Mutating a minibinder against ZapA from Thiothrix lacustris

The starting design was a 94-residue helical minibinder that laid its second and third helices along a helical face of the cell division protein ZapA. The structures and binding effects described here were computed, not observed in experiments.

Target: MNPTINTPEMQAIQEYRAQSSLMFDLKELYALVNVCRLALANQGQDETDTTSAVLMLTATRLFDLCEQQEVREKALELAAYPHLAEEVQS

Starting binder: MSKKESLKEAKKLRKKAKKLLKKAEELGLEEKLINNIKNVIELIEMAEEIVKADNPAVSEEEIEDMVENVRELVEQLEKMFPPEKFIKEEEENN

Predicted structure:
């Protein structure tokens, strides 16, 4: 007997909100890494190719994760707000 | 998009993020969201400095991509606010 709200609609919204927060964290890291790459280039530092390569590899992995998680976020959004399928339809 | 247009867009995004920060504080939203907005503002300020430097080592395409990354962050922040219809209803009722 837990005093939680366990309606399917509320569970879907809670799952969507958790996924949306994860999407922000991933996109923030991706943007941060790319800003760092450009800031280094912009400052004219003699950073080695190794540093730039590590940042580029990191950005690539973050981009892949963002794409993967965005698919999940869209599915959870539609489950949380089924009427949005009509809006997205145009 | 030229570098001048990218700088205008970055400044517009910074102003939008500052408005979101003020709204989040007025609504008493989660500290995590408030910190996220502050971090995005810092990222935008850094993006503006990169564009202002106008260094040939950084291409227009790279600047456009950077501004687009920041734009997507601001859009994601908006999704983390309470549902739009809930926010709009409170503002319209008061």
């Amino acid at each position: 007997m837990n005093p939680t709200i366990n309606t399917p609609e509320m569970q879907a919204i809670q799952e969507y909100r958790a996924q949306s927060s994860l999407m922000f964290d991933l996109k923030e890291l991706y943007a941060l890494v790319n800003v760092c790459r450009l800031a280094l280039a912009n400052q004219g530092q003699d950073e080695t190719d190794t540093t730039s390569a590590v940042l580029m590899l990191t950005a690539t992995r973050l981009f892949d994760l963002c794409e993967q998680q965005e698919v999940r976020e869209k599915a959870l959004e539609l489950a949380a707000y089924p009427h949005l399928a009509e809006e997205v339809q145009s | 998009m030229s570098k001048k247009e990218s700088l205008k867009e970055a400044k517009k995004l910074r102003k939008k993020a500052k408005k979101l920060l003020k709204k989040a504080e007025e609504l008493g939203l989660e500290e995590k969201l408030i910190n996220n907005i502050k971090n995005v503002i810092e990222l935008i300020e850094m993006a503006e400095e990169i564009v202002k430097a106008d260094n040939p080592a950084v291409s227009e395409e790279e600047i456009e991509d950077m501004v687009e990354n920041v734009r997507e962050l601001v859009e994601q922040l908006e999704k983390m606010f309470p549902p739009e219809k809930f926010i709009k209803e409170e503002e319209e009722n008061n």

At one end, binder N36, V40, L73, L77 and M80 surrounded target F24, with binder Q76 making hydrogen bonds nearby. Binder L43, M46, I50 and M66 covered the hydrophobic stretch around target V35, and a binder loop reached target N42. Each mutant was made from the best design so far, called the template.

1. Binder V58->W and L73->Y came together. V58 had touched target L38, A41 and N42, and L73 target F24, K27 and E28. The mutant was predicted to engage the target far less strongly than the template did. No reliable pose emerged, perhaps because one or both rings were too bulky.

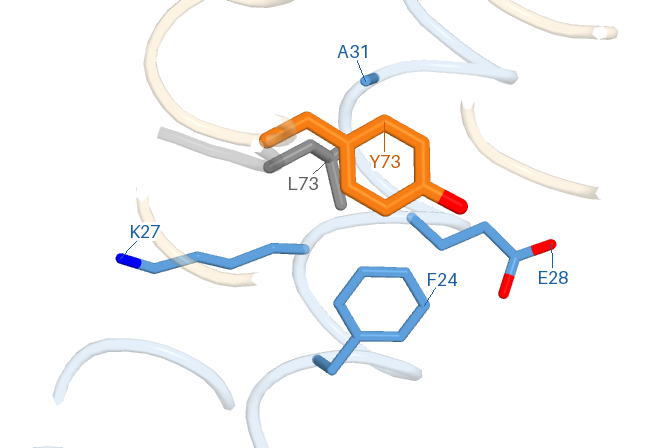
L73->Y beside target F24, K27, E28 and A31, with the old side chain gray, the new one orange and the target's residues blue. Throughout, dashed lines are the polar contacts of just the one model drawn; the text goes by what most predictions agree on, which may be fewer bonds.

2. Binder K32->S and M80->A replaced a hydrogen bond donor to target S21 and a methionine resting on target S21 and F24. Carrying both, the binder was impaired in predicted binding. Neither short side chain kept a steady contact, and binder V40 also left target F24, so lost coverage was the likely cost.

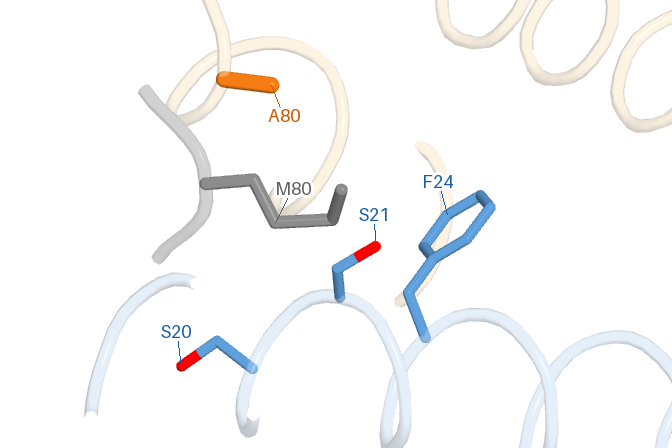
M80->A with target S20, S21 and F24.

3. Binder L43->F was paired with N55->K. L43 had sat against target L32 and V35, while N55 hydrogen-bonded to the backbone of target N42. Modelled binding came out far weaker than for the template. The complex had no dependable pose; crowding at 43 was plausible, but the lysine could also have contributed.

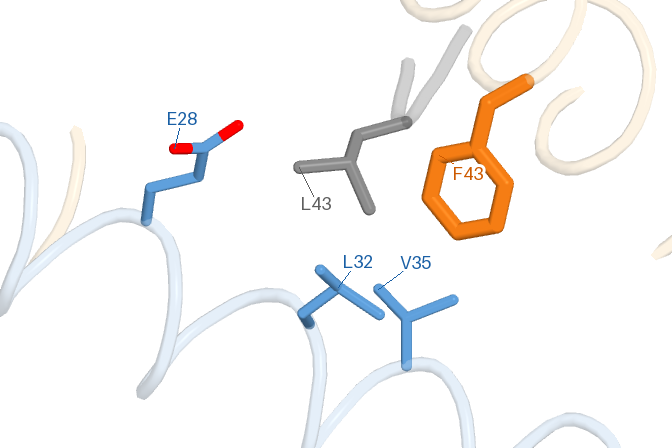
L43->F, overlaid on the earlier pose, with target E28, L32 and V35.

4. Binder Q76->Y replaced a glutamine that hydrogen-bonded to target S20, K27 and E73 and touched M23 and F24. This made for a better predicted binder and became the template. The tyrosine lay against all those residues and kept the bond to target E73, probably burying more surface without giving up that polar link. Salt bridges also appeared from binder E62 to target R37 and binder E72 to target K27.

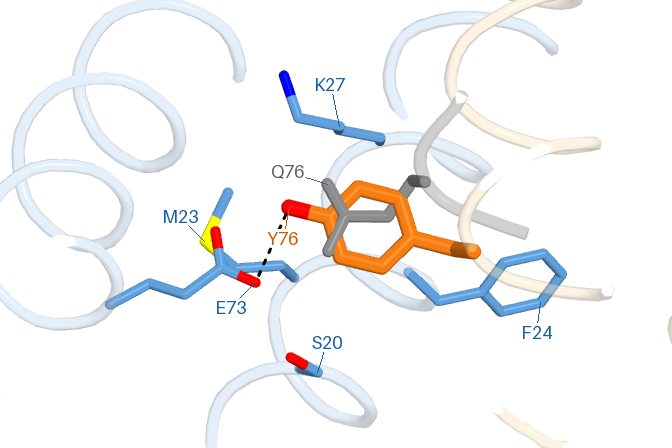
Q76->Y among target S20, M23, F24, K27 and E73.

5. Binder I50->L and Y76->L changed the isoleucine on target V35, L38 and A39 and the tyrosine just installed. The pair seemed to hurt predicted binding badly. L50 kept the same partners, whereas L76 touched only target M23, F24 and K27. Losing the bond to target E73 was a likely cause, though the shape change at 50 may have mattered.

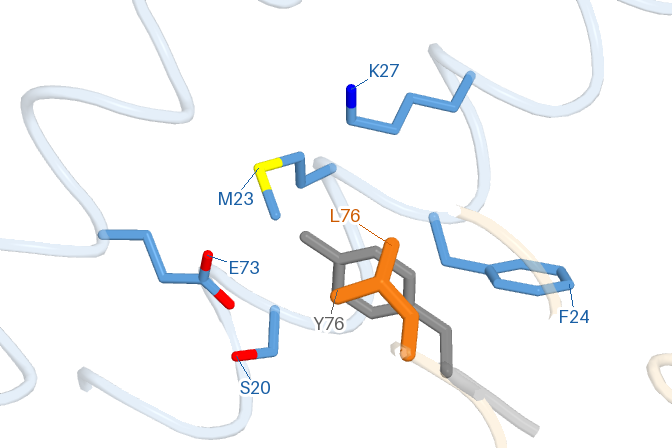
Y76->L with target S20, M23, F24, K27 and E73.

6. Binder L43->F came with N55->Q. In this template, L43 touched target A31 and L32, and N55 still held target N42. The mutant was computed to engage the target far less strongly, with no trustworthy pose. Sharing F43 with mutant 3 cast suspicion on the ring, although both mutants also lost N55.

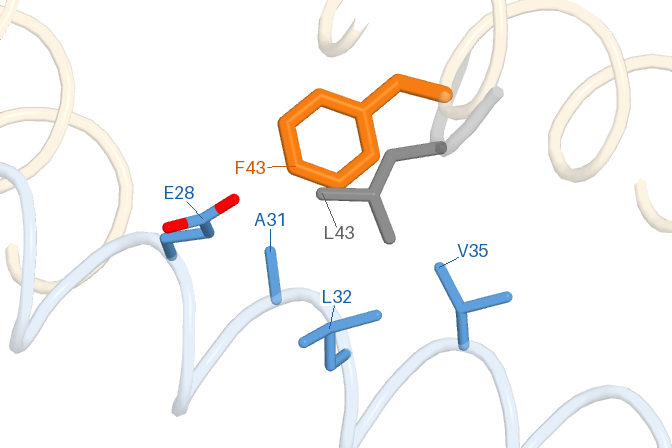
L43->F, superimposed on the earlier pose, near target E28, A31, L32 and V35.

7. Binder E49->D shortened an acid with no steady target contact. Carrying it, the binder was essentially unchanged in predicted binding, and the template stayed. D49 was also clear of the target, and binder I50 slipping off target A39 had little apparent cost.

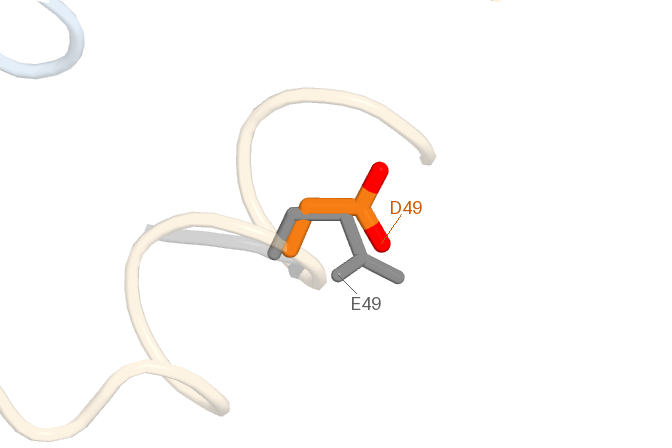
E49->D, with no target residue near enough to draw.

8. Binder E62->V and Y76->H altered the acid paired with target R37 and the tyrosine bonded to target E73. Predicted binding came out weaker. V62 kept the contact with target L38 but could form no salt bridge. H76 hydrogen-bonded to target S20 and K27 yet missed E73, and binder E72 lost its bridge to target K27. Any of these losses could have counted.

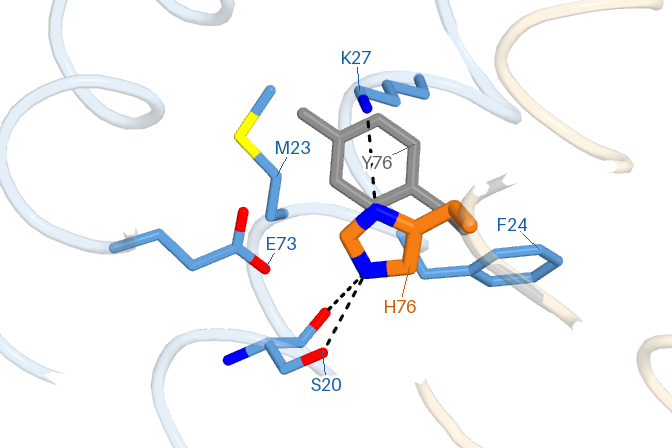
Y76->H, with the old binder laid onto the new pose, by target S20, M23, F24, K27 and E73.

9. Binder E72->S and L77->Q replaced the salt bridge partner of target K27 and a leucine on target F24. They made for a far worse binder in the model. S72 only grazed the lysine, Q77 put a polar amide against the ring, and binder E62 let go of target R37. Both charge pairing and hydrophobic burial probably suffered.

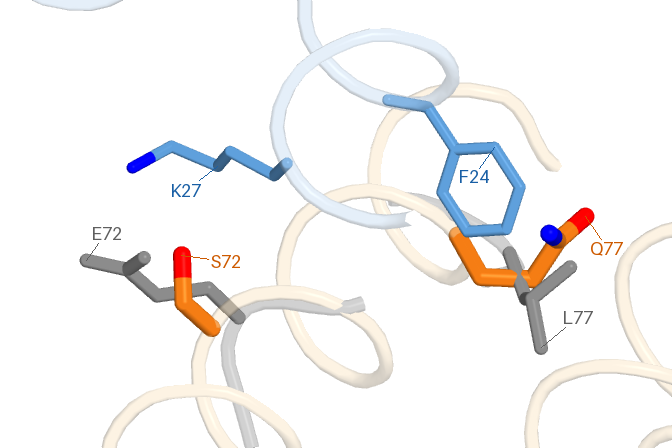
E72->S and L77->Q with target F24 and K27.

10. Binder L43->V and L73->I swapped the leucines on target A31 and L32 and on target F24, K27 and E28. The pair seemed to hurt computed binding. All those contacts survived, and V43 added target V35, so the contacts did not explain the drop. Beta-branched residues suit helices less well than leucine, which may have played a part.

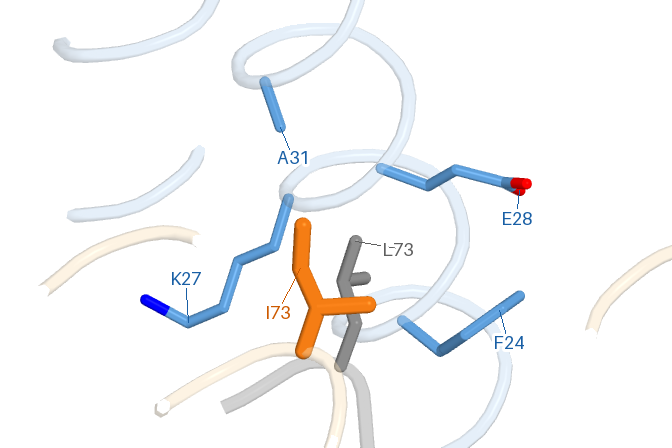
L73->I against target F24, K27, E28 and A31.

11. Binder N36->I and N69->L put hydrophobic side chains where asparagines had touched target F24 and Y30, respectively. The mutant was predicted to engage the target far less strongly. With no credible pose to inspect, I could only guess that one or both sites needed a polar group.

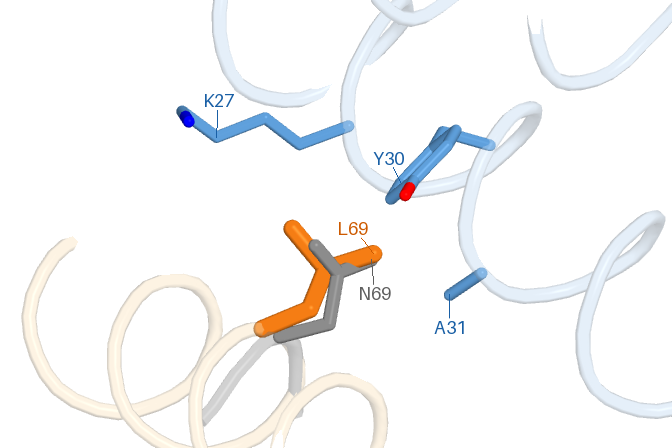
N69->L, placed on the earlier pose, with target K27, Y30 and A31.

12. Binder N36->R was combined with F86->Y. N36 had touched target F24, while F86 had no steady contact. Carrying these, the binder improved in predicted binding and became the template. R36 stayed on target F24, hydrogen-bonded to the side chain and backbone of S21, and formed a salt bridge with D25. Y86 remained off the interface, making arginine the likelier source of the gain, though it was not tested alone.

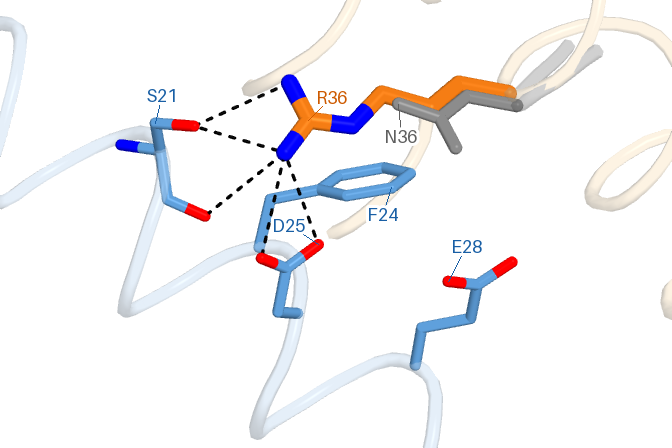
N36->R with target S21, F24, D25 and E28.

13. Binder M46->F and N55->H changed residues on target V35 and N42, respectively. Modelled binding came out about equal to the template, which was kept. F46 still touched target V35, and H55 stayed on target N42 without the backbone hydrogen bond. That bond therefore looked dispensable, unless F46 compensated.

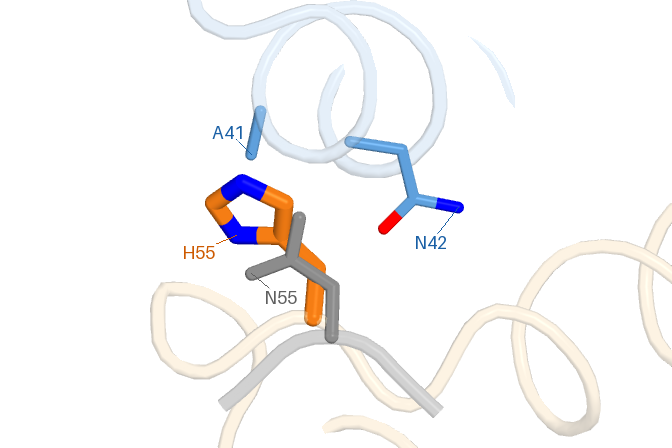
N55->H next to target A41 and N42.

14. Binder L43->E and Y76->A replaced the leucine on target A31, L32 and V35 and the tyrosine spanning target S20 to E73. They made for a worse predicted binder. E43 sat near the like charge of target E28, and A76 reached only target F24. Repulsion and lost packing were both plausible costs.

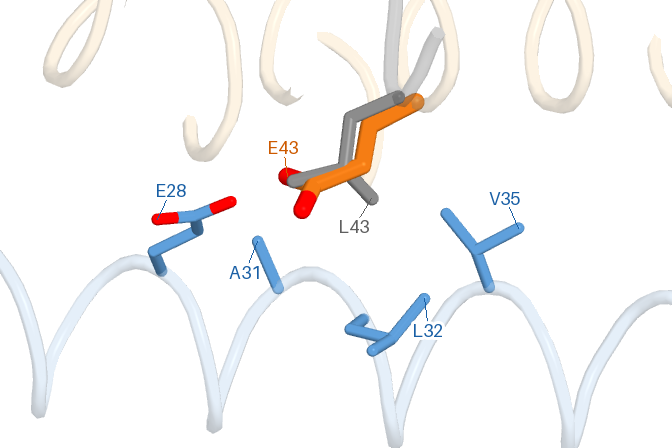
L43->E near target E28, A31, L32 and V35.

15. Binder R36->S and L43->M changed the arginine on target S21, F24 and D25 and the leucine on target A31, L32 and V35. The pair seemed to hurt predicted binding severely. S36 kept only target F24, and M43 lost target V35. Removing the arginine's polar network probably accounted for some of the drop.

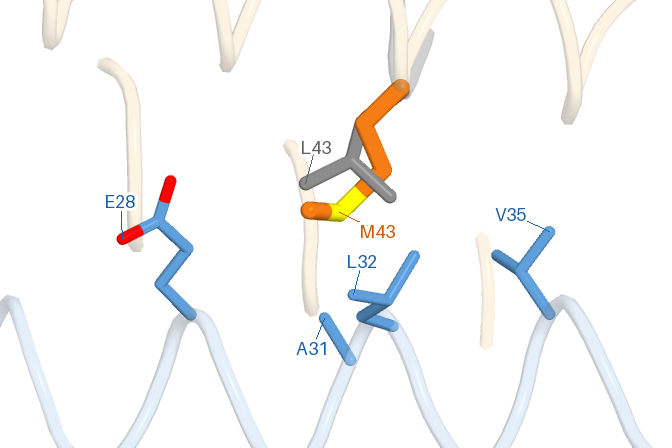
L43->M with target E28, A31, L32 and V35.

16. Binder N69->Q and Y76->R replaced the asparagine on target Y30 and the tyrosine bonded to target E73. The mutant was computed to engage the target more strongly and became the template. Q69 touched target Y30 and A31 and hydrogen-bonded to N34. R76 lay on target M23 and F24 and formed salt bridges with E70 and E73. These gains apparently outweighed its closeness to positive target K27 and the loss of binder E62's bridge to target R37, but the credit could not be divided.

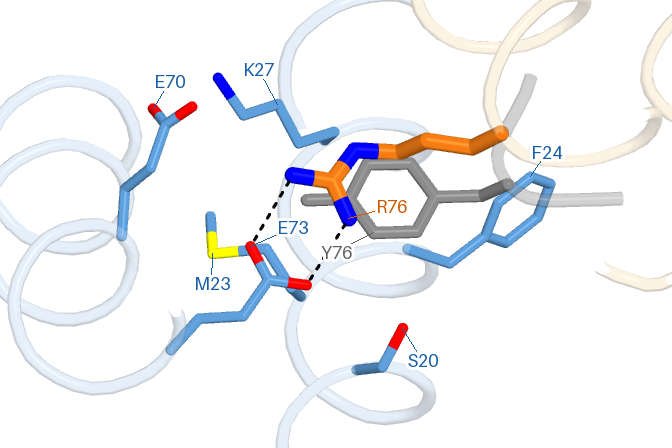
Y76->R among target S20, M23, F24, K27, E70 and E73.

17. Binder I63->V and P82->K changed a helix residue and a loop residue, neither in steady contact with the target. Carrying them, the binder was about unchanged in predicted binding, so they were dropped. The replacements also made no lasting contact.

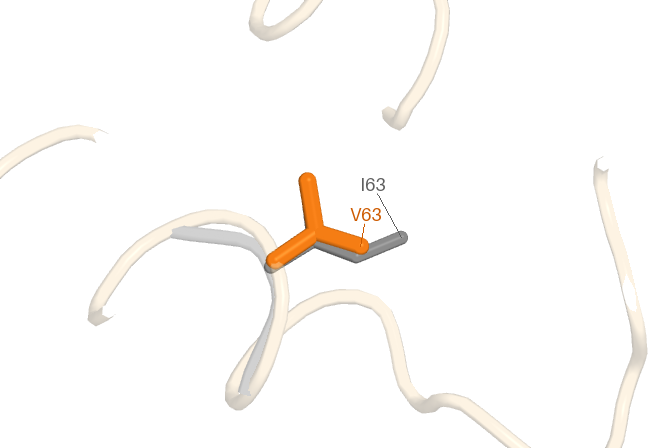
I63->V, with no target residue in drawing range.

18. Binder E84->D and I87->L lay in the fourth helix, off the interface. Predicted binding came out about equal, and the template stayed. Neither new residue reached the target. Binder R76 lost its bridge to target E70, suggesting that this bridge was not essential.

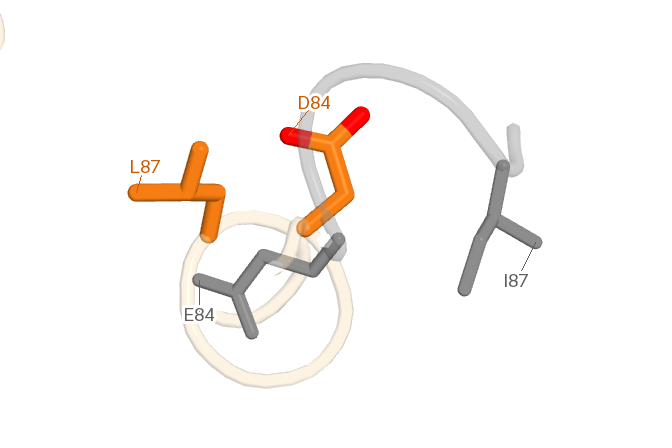
E84->D and I87->L, with no target residue close enough to show.

The best design was mutant 16, carrying N36->R, N69->Q, Q76->R and F86->Y. Its interface was modelled with confidence, and its predicted binding was far better than the starting design's.

Final binder: MSKKESLKEAKKLRKKAKKLLKKAEELGLEEKLINRIKNVIELIEMAEEIVKADNPAVSEEEIEDMVEQVRELVERLEKMFPPEKYIKEEEENN

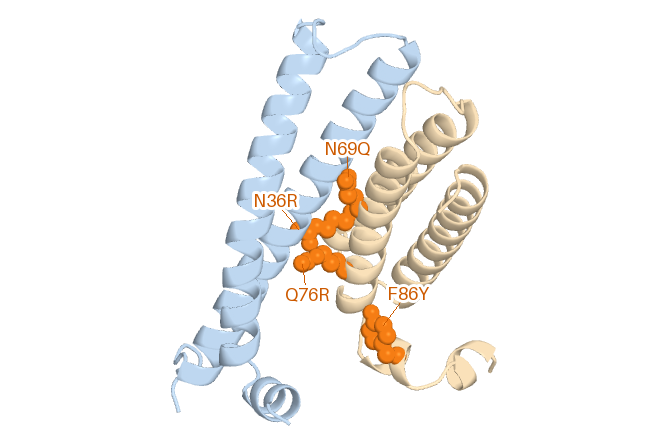
The final complex, with the target pale blue, the binder pale orange and the side chains that differ from the start as orange spheres.

For this target, the predictions favored a hydrophobic center with long polar side chains around it. Binder L73, L77 and M80 covered target F24, while binder L43, I50, V58 and M66 covered the stretch from target A31 to A41. Around them, the favored binder residues were arginine at 36 for target S21 and D25, glutamine at 69 for target N34, and glutamate at 72 for target K27. Binder position 76 did best with tyrosine or arginine, which could lie on target M23 and F24 and still bond to E73.

The predictions argued against residues at binder 76 that missed target E73, any tested replacement of L43, large rings at 58 or 73, shortening 32 or 80, a polar residue at 77, and hydrophobic ones at 36 or 69. These warnings came from double mutants, so each remained tentative. Mutations away from the interface alone made little predicted difference.